The target is the ribonuclease VapC from Pleomorphomonas: MFVDASAIIAMIAGETDGERLAGQLQSAPPSERITSVIAVWEAVAGLHRLTKLPLSAIELKVRSFLATASIEVIPLTLDHLSPALDAFDRYGRHRLPESERNKALNLGDCFHYAAARRAGTGILHKDAGLALTDLPPA

The starting binder is a nanobody, numbered sequentially along its chain: QVQLVQSGGGLVQAGGSLRLSCAASVRISSIIYSGWYRQAPGKQRELVADILGKDFPSYADSGKGRFTISRDNAKNTVYLQMNRLKPEDTAVYYCHAIRRGEDPEEAWGQGTQVTVSS

Structure prediction before any mutation:
Amino acid sequence: MFVDASAIIAMIAGETDGERLAGQLQSAPPSERITSVIAVWEAVAGLHRLTKLPLSAIELKVRSFLATASIEVIPLTLDHLSPALDAFDRYGRHRLPESERNKALNLGDCFHYAAARRAGTGILHKDAGLALTDLPPA
Amino acid sequence: QVQLVQSGGGLVQAGGSLRLSCAASVRISSIIYSGWYRQAPGKQRELVADILGKDFPSYADSGKGRFTISRDNAKNTVYLQMNRLKPEDTAVYYCHAIRRGEDPEEAWGQGTQVTVSS
């Protein structure tokens, strides 16, 4: 199970879907729970936007959450590049009308798609763009 | 505007307990961050405990194992339970809250004196 920044934010901030996402996370074995440093960066940035708390303070809370939830931060490597480019070609902003580009996969999403495919898993998220991909359920 | 009204401070002997209260003027469900800070004379304000969202409390080393932060949604109130108090816990305690939204609004309580005698 790859855990996306949108799910991390929802669980920490107590958004409407946070309890449901936490239940889905708990259904996955601890050894299978992964994320990336880009997802951590996005979660910190998102929580900073919601709170205006210092980035360093938010980083500590996000890292503590990952440790408590047994979520491993995996490296993104050159082996992810071709699958990430394939994800961008299929689901990138150029495939959508300007009014719907919020549903496109961004750079981070494309690499997270690649990481999930490589791990043989889905993504835990609340992102409309990731929901439109061919990934299996998280 | 978020307003925070504090109560529950005072004088206590070492080893005693106090519960600080911080009542919010808005629904606590609209508060994304709640925290307790303290400031002793001549020192900078320091974090004691906080909650991001509803389920993720954190504690500074100075109060870990002795202090508990909690929320009561029905009373729109954040609490700091302080047990096994020490003279070095003497300070003015401030509650802090941040309202969720596009322009997050922060508020501070008026401060509550806690004095721990030996």
């Amino acid at each position: 199970m790859f855990v996306d920044a949108s799910a991390i934010i929802a669980m920490i901030a107590g958004e409407t879907d946070g309890e449901r996402l936490a239940g889905q996370l708990q259904s996955a074995p601890p050894s299978e729970r992964i994320t990336s440093v880009i997802a951590v960066w996005e979660a910190v940035a998102g929580l900073h936007r919601l709170t205006k708390l210092p980035l360093s303070a938010i980083e500590l809370k996000v890292r503590s959450f990952l440790a408590t939830a047994s979520i491993e931060v995996i490296p993104l490597t050159l082996d992810h590049l071709s699958p990430a480019l394939d994800a961008f070609d299929r689901y990138g902003r150029h495939r959508l009308p300007e009014s719907e580009r919020n549903k496109a996969l961004n750079l981070g999403d494309c690499f997270h798609y690649a990481a999930a495919r490589r791990a043989g898993t889905g993504i835990l998220h609340k992102d409309a763009g990731l929901a439109l991909t061919d990934l299996p359920p998280a | 505007q978020v307003q925070l009204v504090q109560s529950g401070g005072g004088l206590v002997q070492a080893g005693g307990s106090l519960r600080l209260s911080c009542a919010a003027s808005v629904r606590i469900s609209s508060i994304i961050y709640s925290g307790w800070y303290r400031q002793a004379p001549g020192k900078q304000r320091e974090l004691v405990a906080d909650i991001l969202g509803k389920d993720f409390p954190s504690y500074a080393d100075s109060g870990k194992g002795r202090f508990t932060i909690s929320r009561d949604n029905a009373k729109n109130t954040v609490y700091l339970q302080m047990n096994r108090l020490k003279p070095e816990d003497t300070a003015v305690y401030y509650c802090h809250a941040i309202r969720r939204g596009e322009d997050p609004e922060e508020a501070w309580g008026q401060g509550t004196q806690v004095t721990v005698s030996s």

All structures and binding effects described here are computed predictions, and none is an experimental measurement.

## Mutant 1: four CDR positions

The mutations are G53->S/F56->W/I98->P/R100->K. In the binder's CDR2, G53 grazes target I12 and A13, while F56 rests against target M11, I12 and F65. In CDR3, I98 contacts target T51 and L53, and R100 hydrogen-bonds to the target's A13 backbone.

This mutant is expected to reduce affinity greatly, and no reliable complex emerges. Tryptophan may crowd the hydrophobic patch, or proline may distort CDR3, but the four effects cannot be separated.

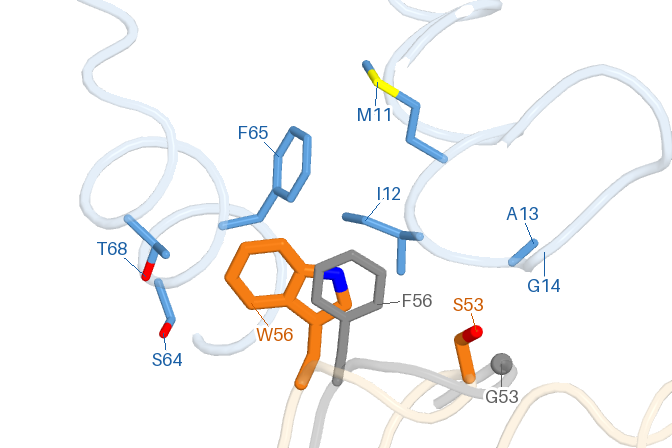
F56->W and G53->S near target M11, I12, A13 and F65, with old side chains gray, new ones orange and target residues blue. Dashes in these pictures mark polar contacts in a single prediction; the text follows the consensus of the predictions, so the two can differ.

## Mutant 2: position 33

Y33->L changes a CDR1 residue that lies against L53 in a target loop. Affinity is expected to fall.

The leucine touches target T51 and L53, and binder F56 and R100 gain contacts. However, binder I98 loses target L53, P104 loses target T51, and K54 loses its salt bridge to target E19. The cost may come from this wider rearrangement.

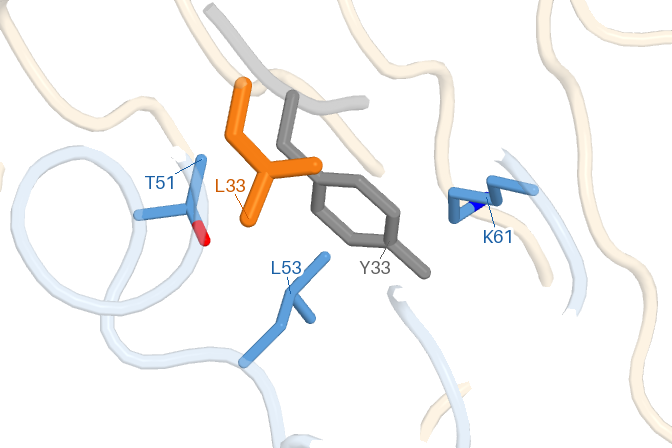
Y33->L with target T51, L53 and K61.

## Mutant 3: position 50

D50->E lengthens the CDR2 aspartate that forms a salt bridge with K61, on a target helix. A large reduction in affinity is expected, and the binder cannot be placed with confidence.

Because the charge is unchanged, geometry is the likely issue: one extra methylene may push the carboxylate out of position.

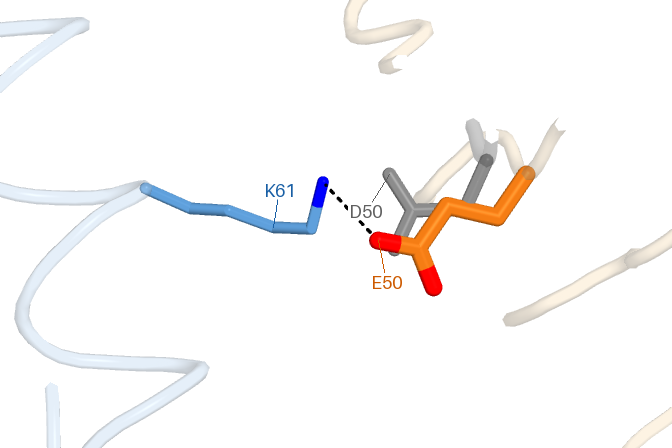
D50->E beside target K61.

## Mutant 4: position 57

P57->I replaces a CDR2 proline that has no lasting contact with the target. The mutation is expected to enhance affinity, and this mutant becomes the parent sequence.

The isoleucine makes no steady contact either. Neighboring F56 now reaches target K61, while binder I32, L52 and P104 lose target A13, K61 and L50, respectively. These contacts do not explain the gain, though removing proline's backbone constraint may let CDR2 settle more comfortably.

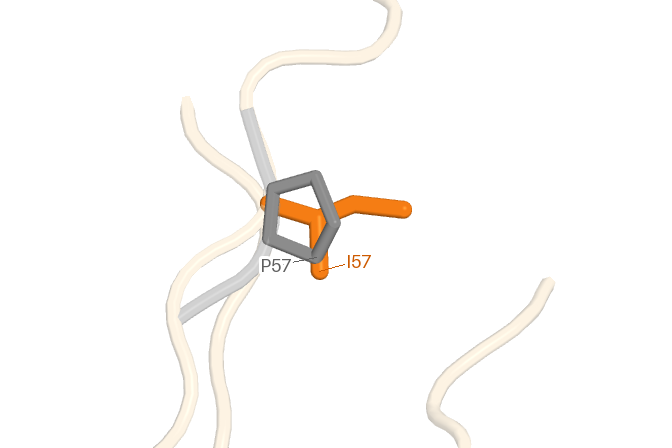
P57->I, with no target residue close enough to draw.

## Mutant 5: three CDRs together

In I32->V/Y33->E/G53->N/I98->V, the original I32 contacts target L50 and T51, Y33 contacts target L53, G53 skims target residues 12 to 14, and I98 contacts target T51 and L53. Expected affinity is about the same, so the parent sequence stays.

Binder V32, E33 and V98 all touch target T51, E33 retains target L53, and N53 meets target A13. The K54 salt bridge disappears, but binder L47 and D50 pick up target L53. New packing plausibly offsets what is lost.

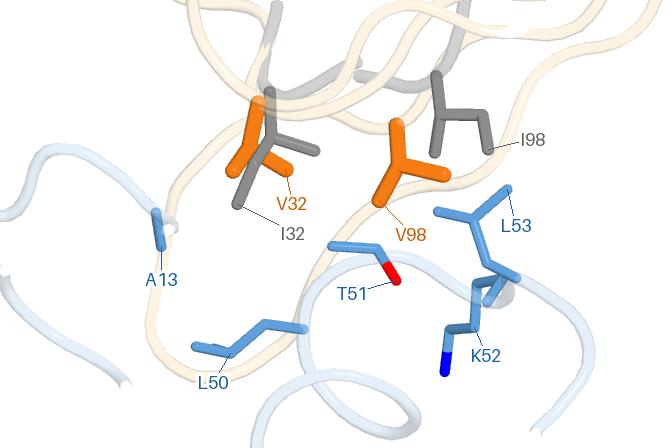
I32->V and I98->V near target A13, L50, T51, K52 and L53.

## Mutant 6: position 98

I98->D puts a charge where the binder's isoleucine meets target T51 and L53. This is expected to reduce affinity.

The aspartate keeps target T51, touches target K52 and hydrogen-bonds to its backbone, but lets go of target L53. Binder P104 and E106 also gain contacts. Those additions probably fail to repay the cost of pulling a carboxylate away from water beside a hydrophobic surface.

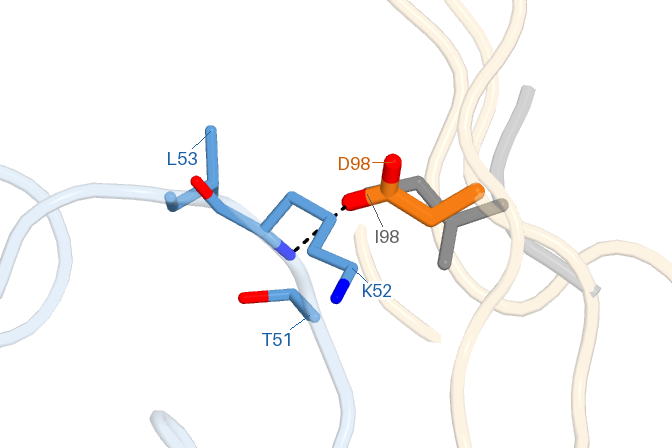
I98->D with target T51, K52 and L53.

## Mutant 7: CDR2 and CDR3

Next comes K54->P/S58->Y/I98->T/R100->K. In the parent sequence, K54 pairs with target E19, S58 lightly touches target K61, I98 contacts target T51 and L53, and R100 brushes target A13 and G14. No appreciable change in affinity is expected, and the mutations are not kept.

P54 lies against target G14, Y58 only grazes target K61, and K100 has no stable partner. T98 touches target T51 and hydrogen-bonds to its backbone. As in mutant 5, the salt bridge to target E19 seems dispensable when other contacts form.

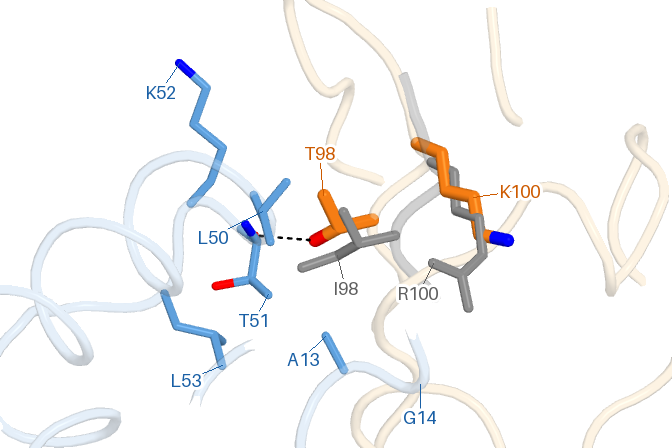
I98->T and R100->K near target A13, G14, T51 and L53.

## Mutant 8: positions 52, 54, 56 and 100

L52->T/K54->Y/F56->I/R100->S alters both binder residues that cover target I12: L52, and F56, which also contacts target K61 and F65. K54 pairs with target E19, and R100 skims target A13 and G14.

Affinity is expected to drop sharply, with no dependable binding mode. Shrinking both hydrophobic residues may leave target I12 poorly covered, although no single mutation can be blamed.

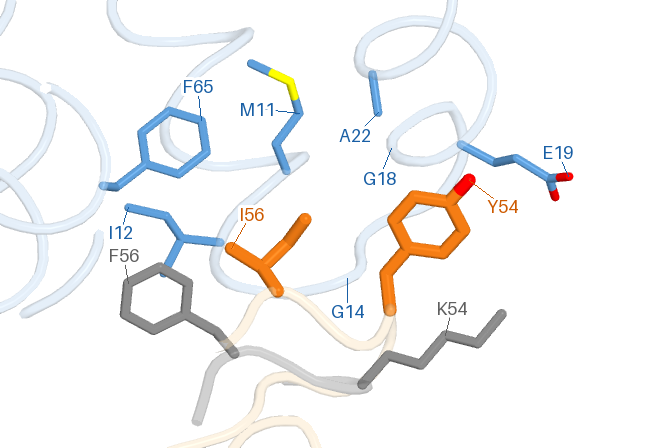
K54->Y and F56->I near target I12, G14, E19 and F65.

## Mutant 9: positions 33, 53, 56 and 98

Y33->V/G53->F/F56->Q/I98->L touches two patches. Binder Y33 and I98 share target L53, while G53 and F56 lie by target I12. The set is expected to reduce affinity severely, and the modelled placement is unreliable.

Glutamine makes a hydrophobic contact polar, and phenylalanine adds a ring where glycine had no side chain. Either could matter, as could the other two mutations.

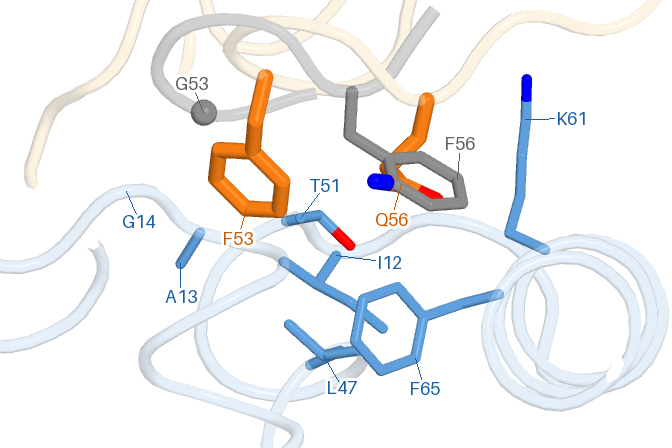
G53->F and F56->Q near target I12, A13, K61 and F65.

## Mutant 10: positions 50, 53, 56 and 98

In D50->W/G53->F/F56->W/I98->L, the outgoing D50 pairs with target K61, G53 and F56 border target I12, and I98 contacts target T51 and L53. A steep loss of affinity is expected, without a credible complex.

The salt bridge is no longer possible, and three enlarged side chains in CDR2 may overfill the interface.

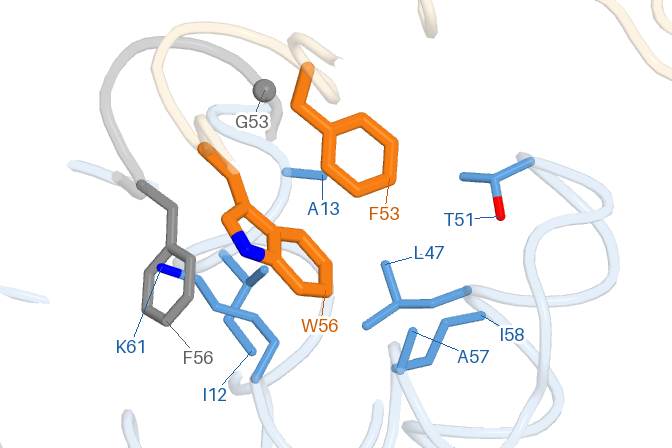
G53->F and F56->W near target I12, A13, T51 and K61.

## Mutant 11: position 58

S58->T adds a methyl group to a binder serine in marginal contact with target K61. It is expected to leave affinity essentially unchanged and is not adopted.

The threonine hydrogen-bonds to target K61. Such a bond may add little because it replaces bonds both partners could make with water.

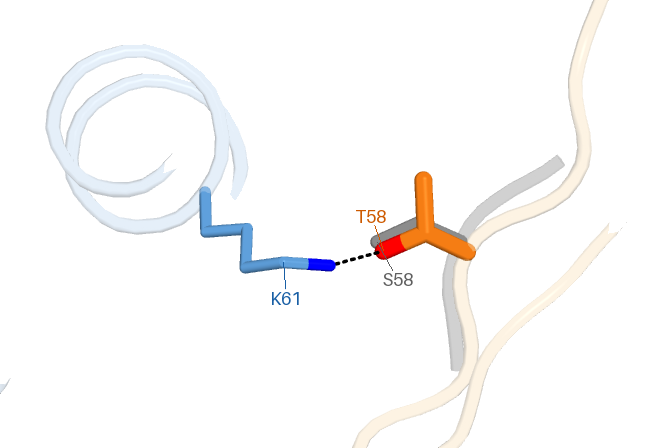
S58->T beside target K61.

## Mutant 12: position 102

E102->A trims a CDR3 glutamate with no persistent target contact. Expected affinity holds level, and the parent sequence is retained.

The alanine has no steady partner either, suggesting that this side chain contributes little to the interface.

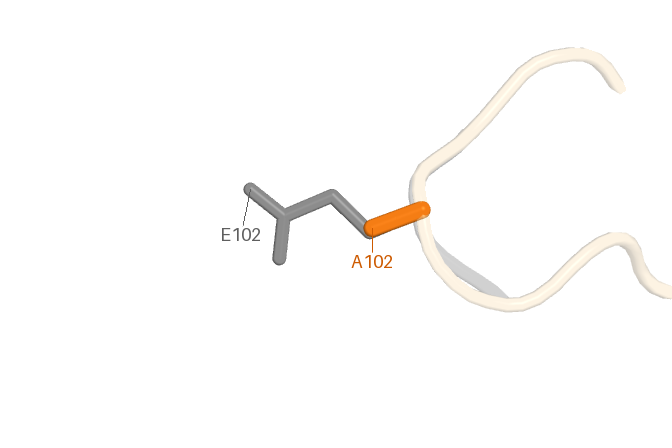
E102->A, with no target residue within drawing range.

## Mutant 13: positions 32, 50, 53 and 100

I32->V/D50->N/G53->N/R100->P changes binder I32, which contacts target L50 and T51, and D50, the partner of target K61. G53 and R100 both skim target A13 and G14. The mutant is expected to reduce affinity greatly and has no well-defined docking position.

Mutant 5 tolerated V32 and N53, so suspicion falls on the lost charge at binder position 50 or the proline in CDR3.

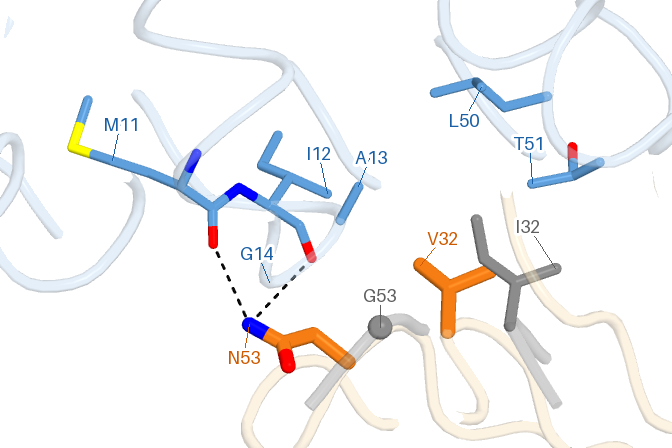
G53->N and I32->V near target I12, A13, L50 and T51.

## Mutant 14: positions 29, 30, 58 and 106

In S29->D/S30->D/S58->T/E106->S, binder S58 grazes target K61, and the other three residues have no steady target contact. Together these mutations are expected to enhance affinity, giving a new parent sequence.

T58 hydrogen-bonds to target K61, while D29, D30 and S106 still lack stable partners. Since S58->T alone was neutral, the gain probably involves the other mutations. Longer-range electrostatics or loop shape could contribute, but the contacts offer no explanation.

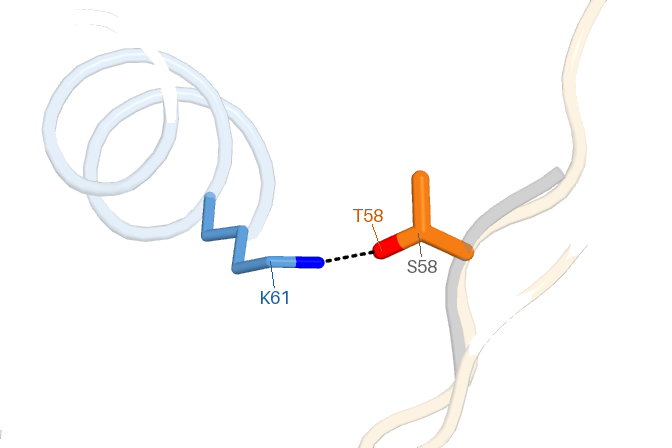
S58->T, one of the four mutations, with target K61.

## Mutant 15: positions 32, 33, 56 and 98

I32->L/Y33->K/F56->Y/I98->F replaces three binder residues that together cover target L50, T51 and L53, plus F56, which contacts target I12, K61 and F65. Much lower affinity is expected, and no trustworthy complex is obtained.

Three replacements remain largely hydrophobic, so shape may be at fault, although the new lysine could also be responsible.

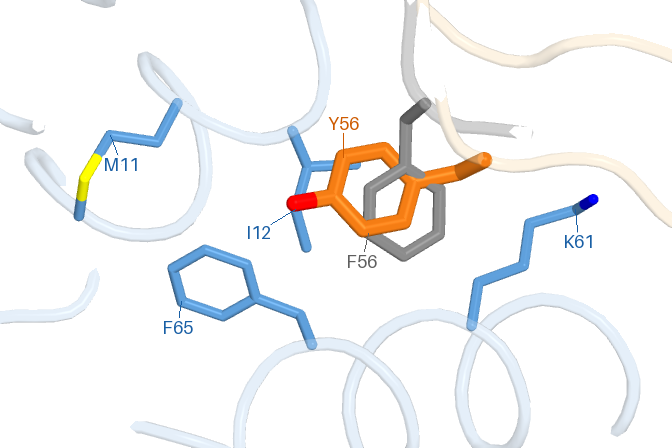
F56->Y near target M11, I12, K61 and F65.

## Mutant 16: position 98

I98->L swaps the binder's contact with target T51 and L53 for its isomer. This is expected to reduce affinity greatly.

Leucine keeps target T51 but loses L53, and binder I32 loses target T51. Isoleucine, valine and threonine all branch at the beta carbon, and the latter two were tolerated in combinations. Leucine and aspartate branch farther out, so branch position plausibly matters. This mutation may also have contributed to the losses in mutants 9 and 10.

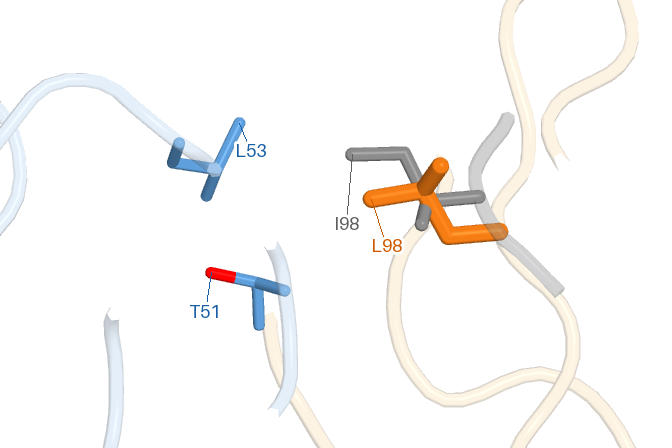
I98->L with target T51 and L53.

## Mutant 17: position 50

D50->Y replaces the binder's salt-bridge partner for target K61 with an aromatic residue. Affinity is expected to fall drastically, and no convincing bound arrangement is found.

Tyrosine is both uncharged and bulky. Alongside the glutamate result, this suggests that the site needs a short, acidic side chain.

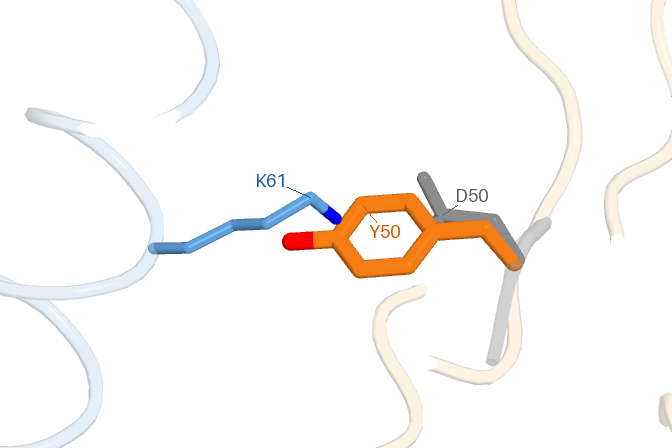
D50->Y overlaid on the parent sequence's pose, beside target K61.

## The resulting design

Mutant 14 is the best design overall, carrying S29->D/S30->D/P57->I/S58->T/E106->S. Its interface is predicted with confidence, and its expected affinity is far above that of the starting binder.

Its sequence is: QVQLVQSGGGLVQAGGSLRLSCAASVRIDDIIYSGWYRQAPGKQRELVADILGKDFITYADSGKGRFTISRDNAKNTVYLQMNRLKPEDTAVYYCHAIRRGEDPESAWGQGTQVTVSS

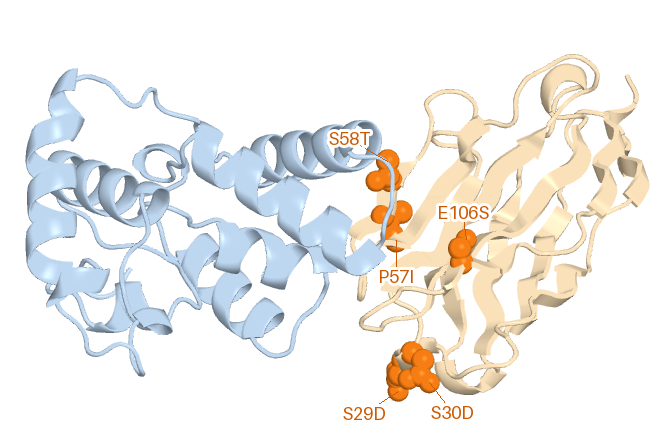
The whole final complex, with the target pale blue, the binder pale orange and side chains that differ from the start as orange spheres.

## What this target wants

The predictions favor a binder that covers two hydrophobic patches and pairs a charge with target K61. Binder I32, Y33, I98 and P104 cover target residues 50 to 53, with a beta-branched side chain, preferably isoleucine, favored at 98. Binder L52 and F56 cover target I12, and F56 extends to target F65. Every mutant replacing F56 fared poorly, though always alongside other mutations, so phenylalanine is the cautious choice.

Target K61 is best served by aspartate at binder position 50. The T58 hydrogen bond and the K54 salt bridge to target E19 appear less important.

The predictions argue against replacing D50, even with glutamate, and against leucine or aspartate at binder position 98 or leucine at 33. They favor preserving the core contacts and exploring nearby positions, as with isoleucine at 57 and the combined mutations at 29, 30, 58 and 106.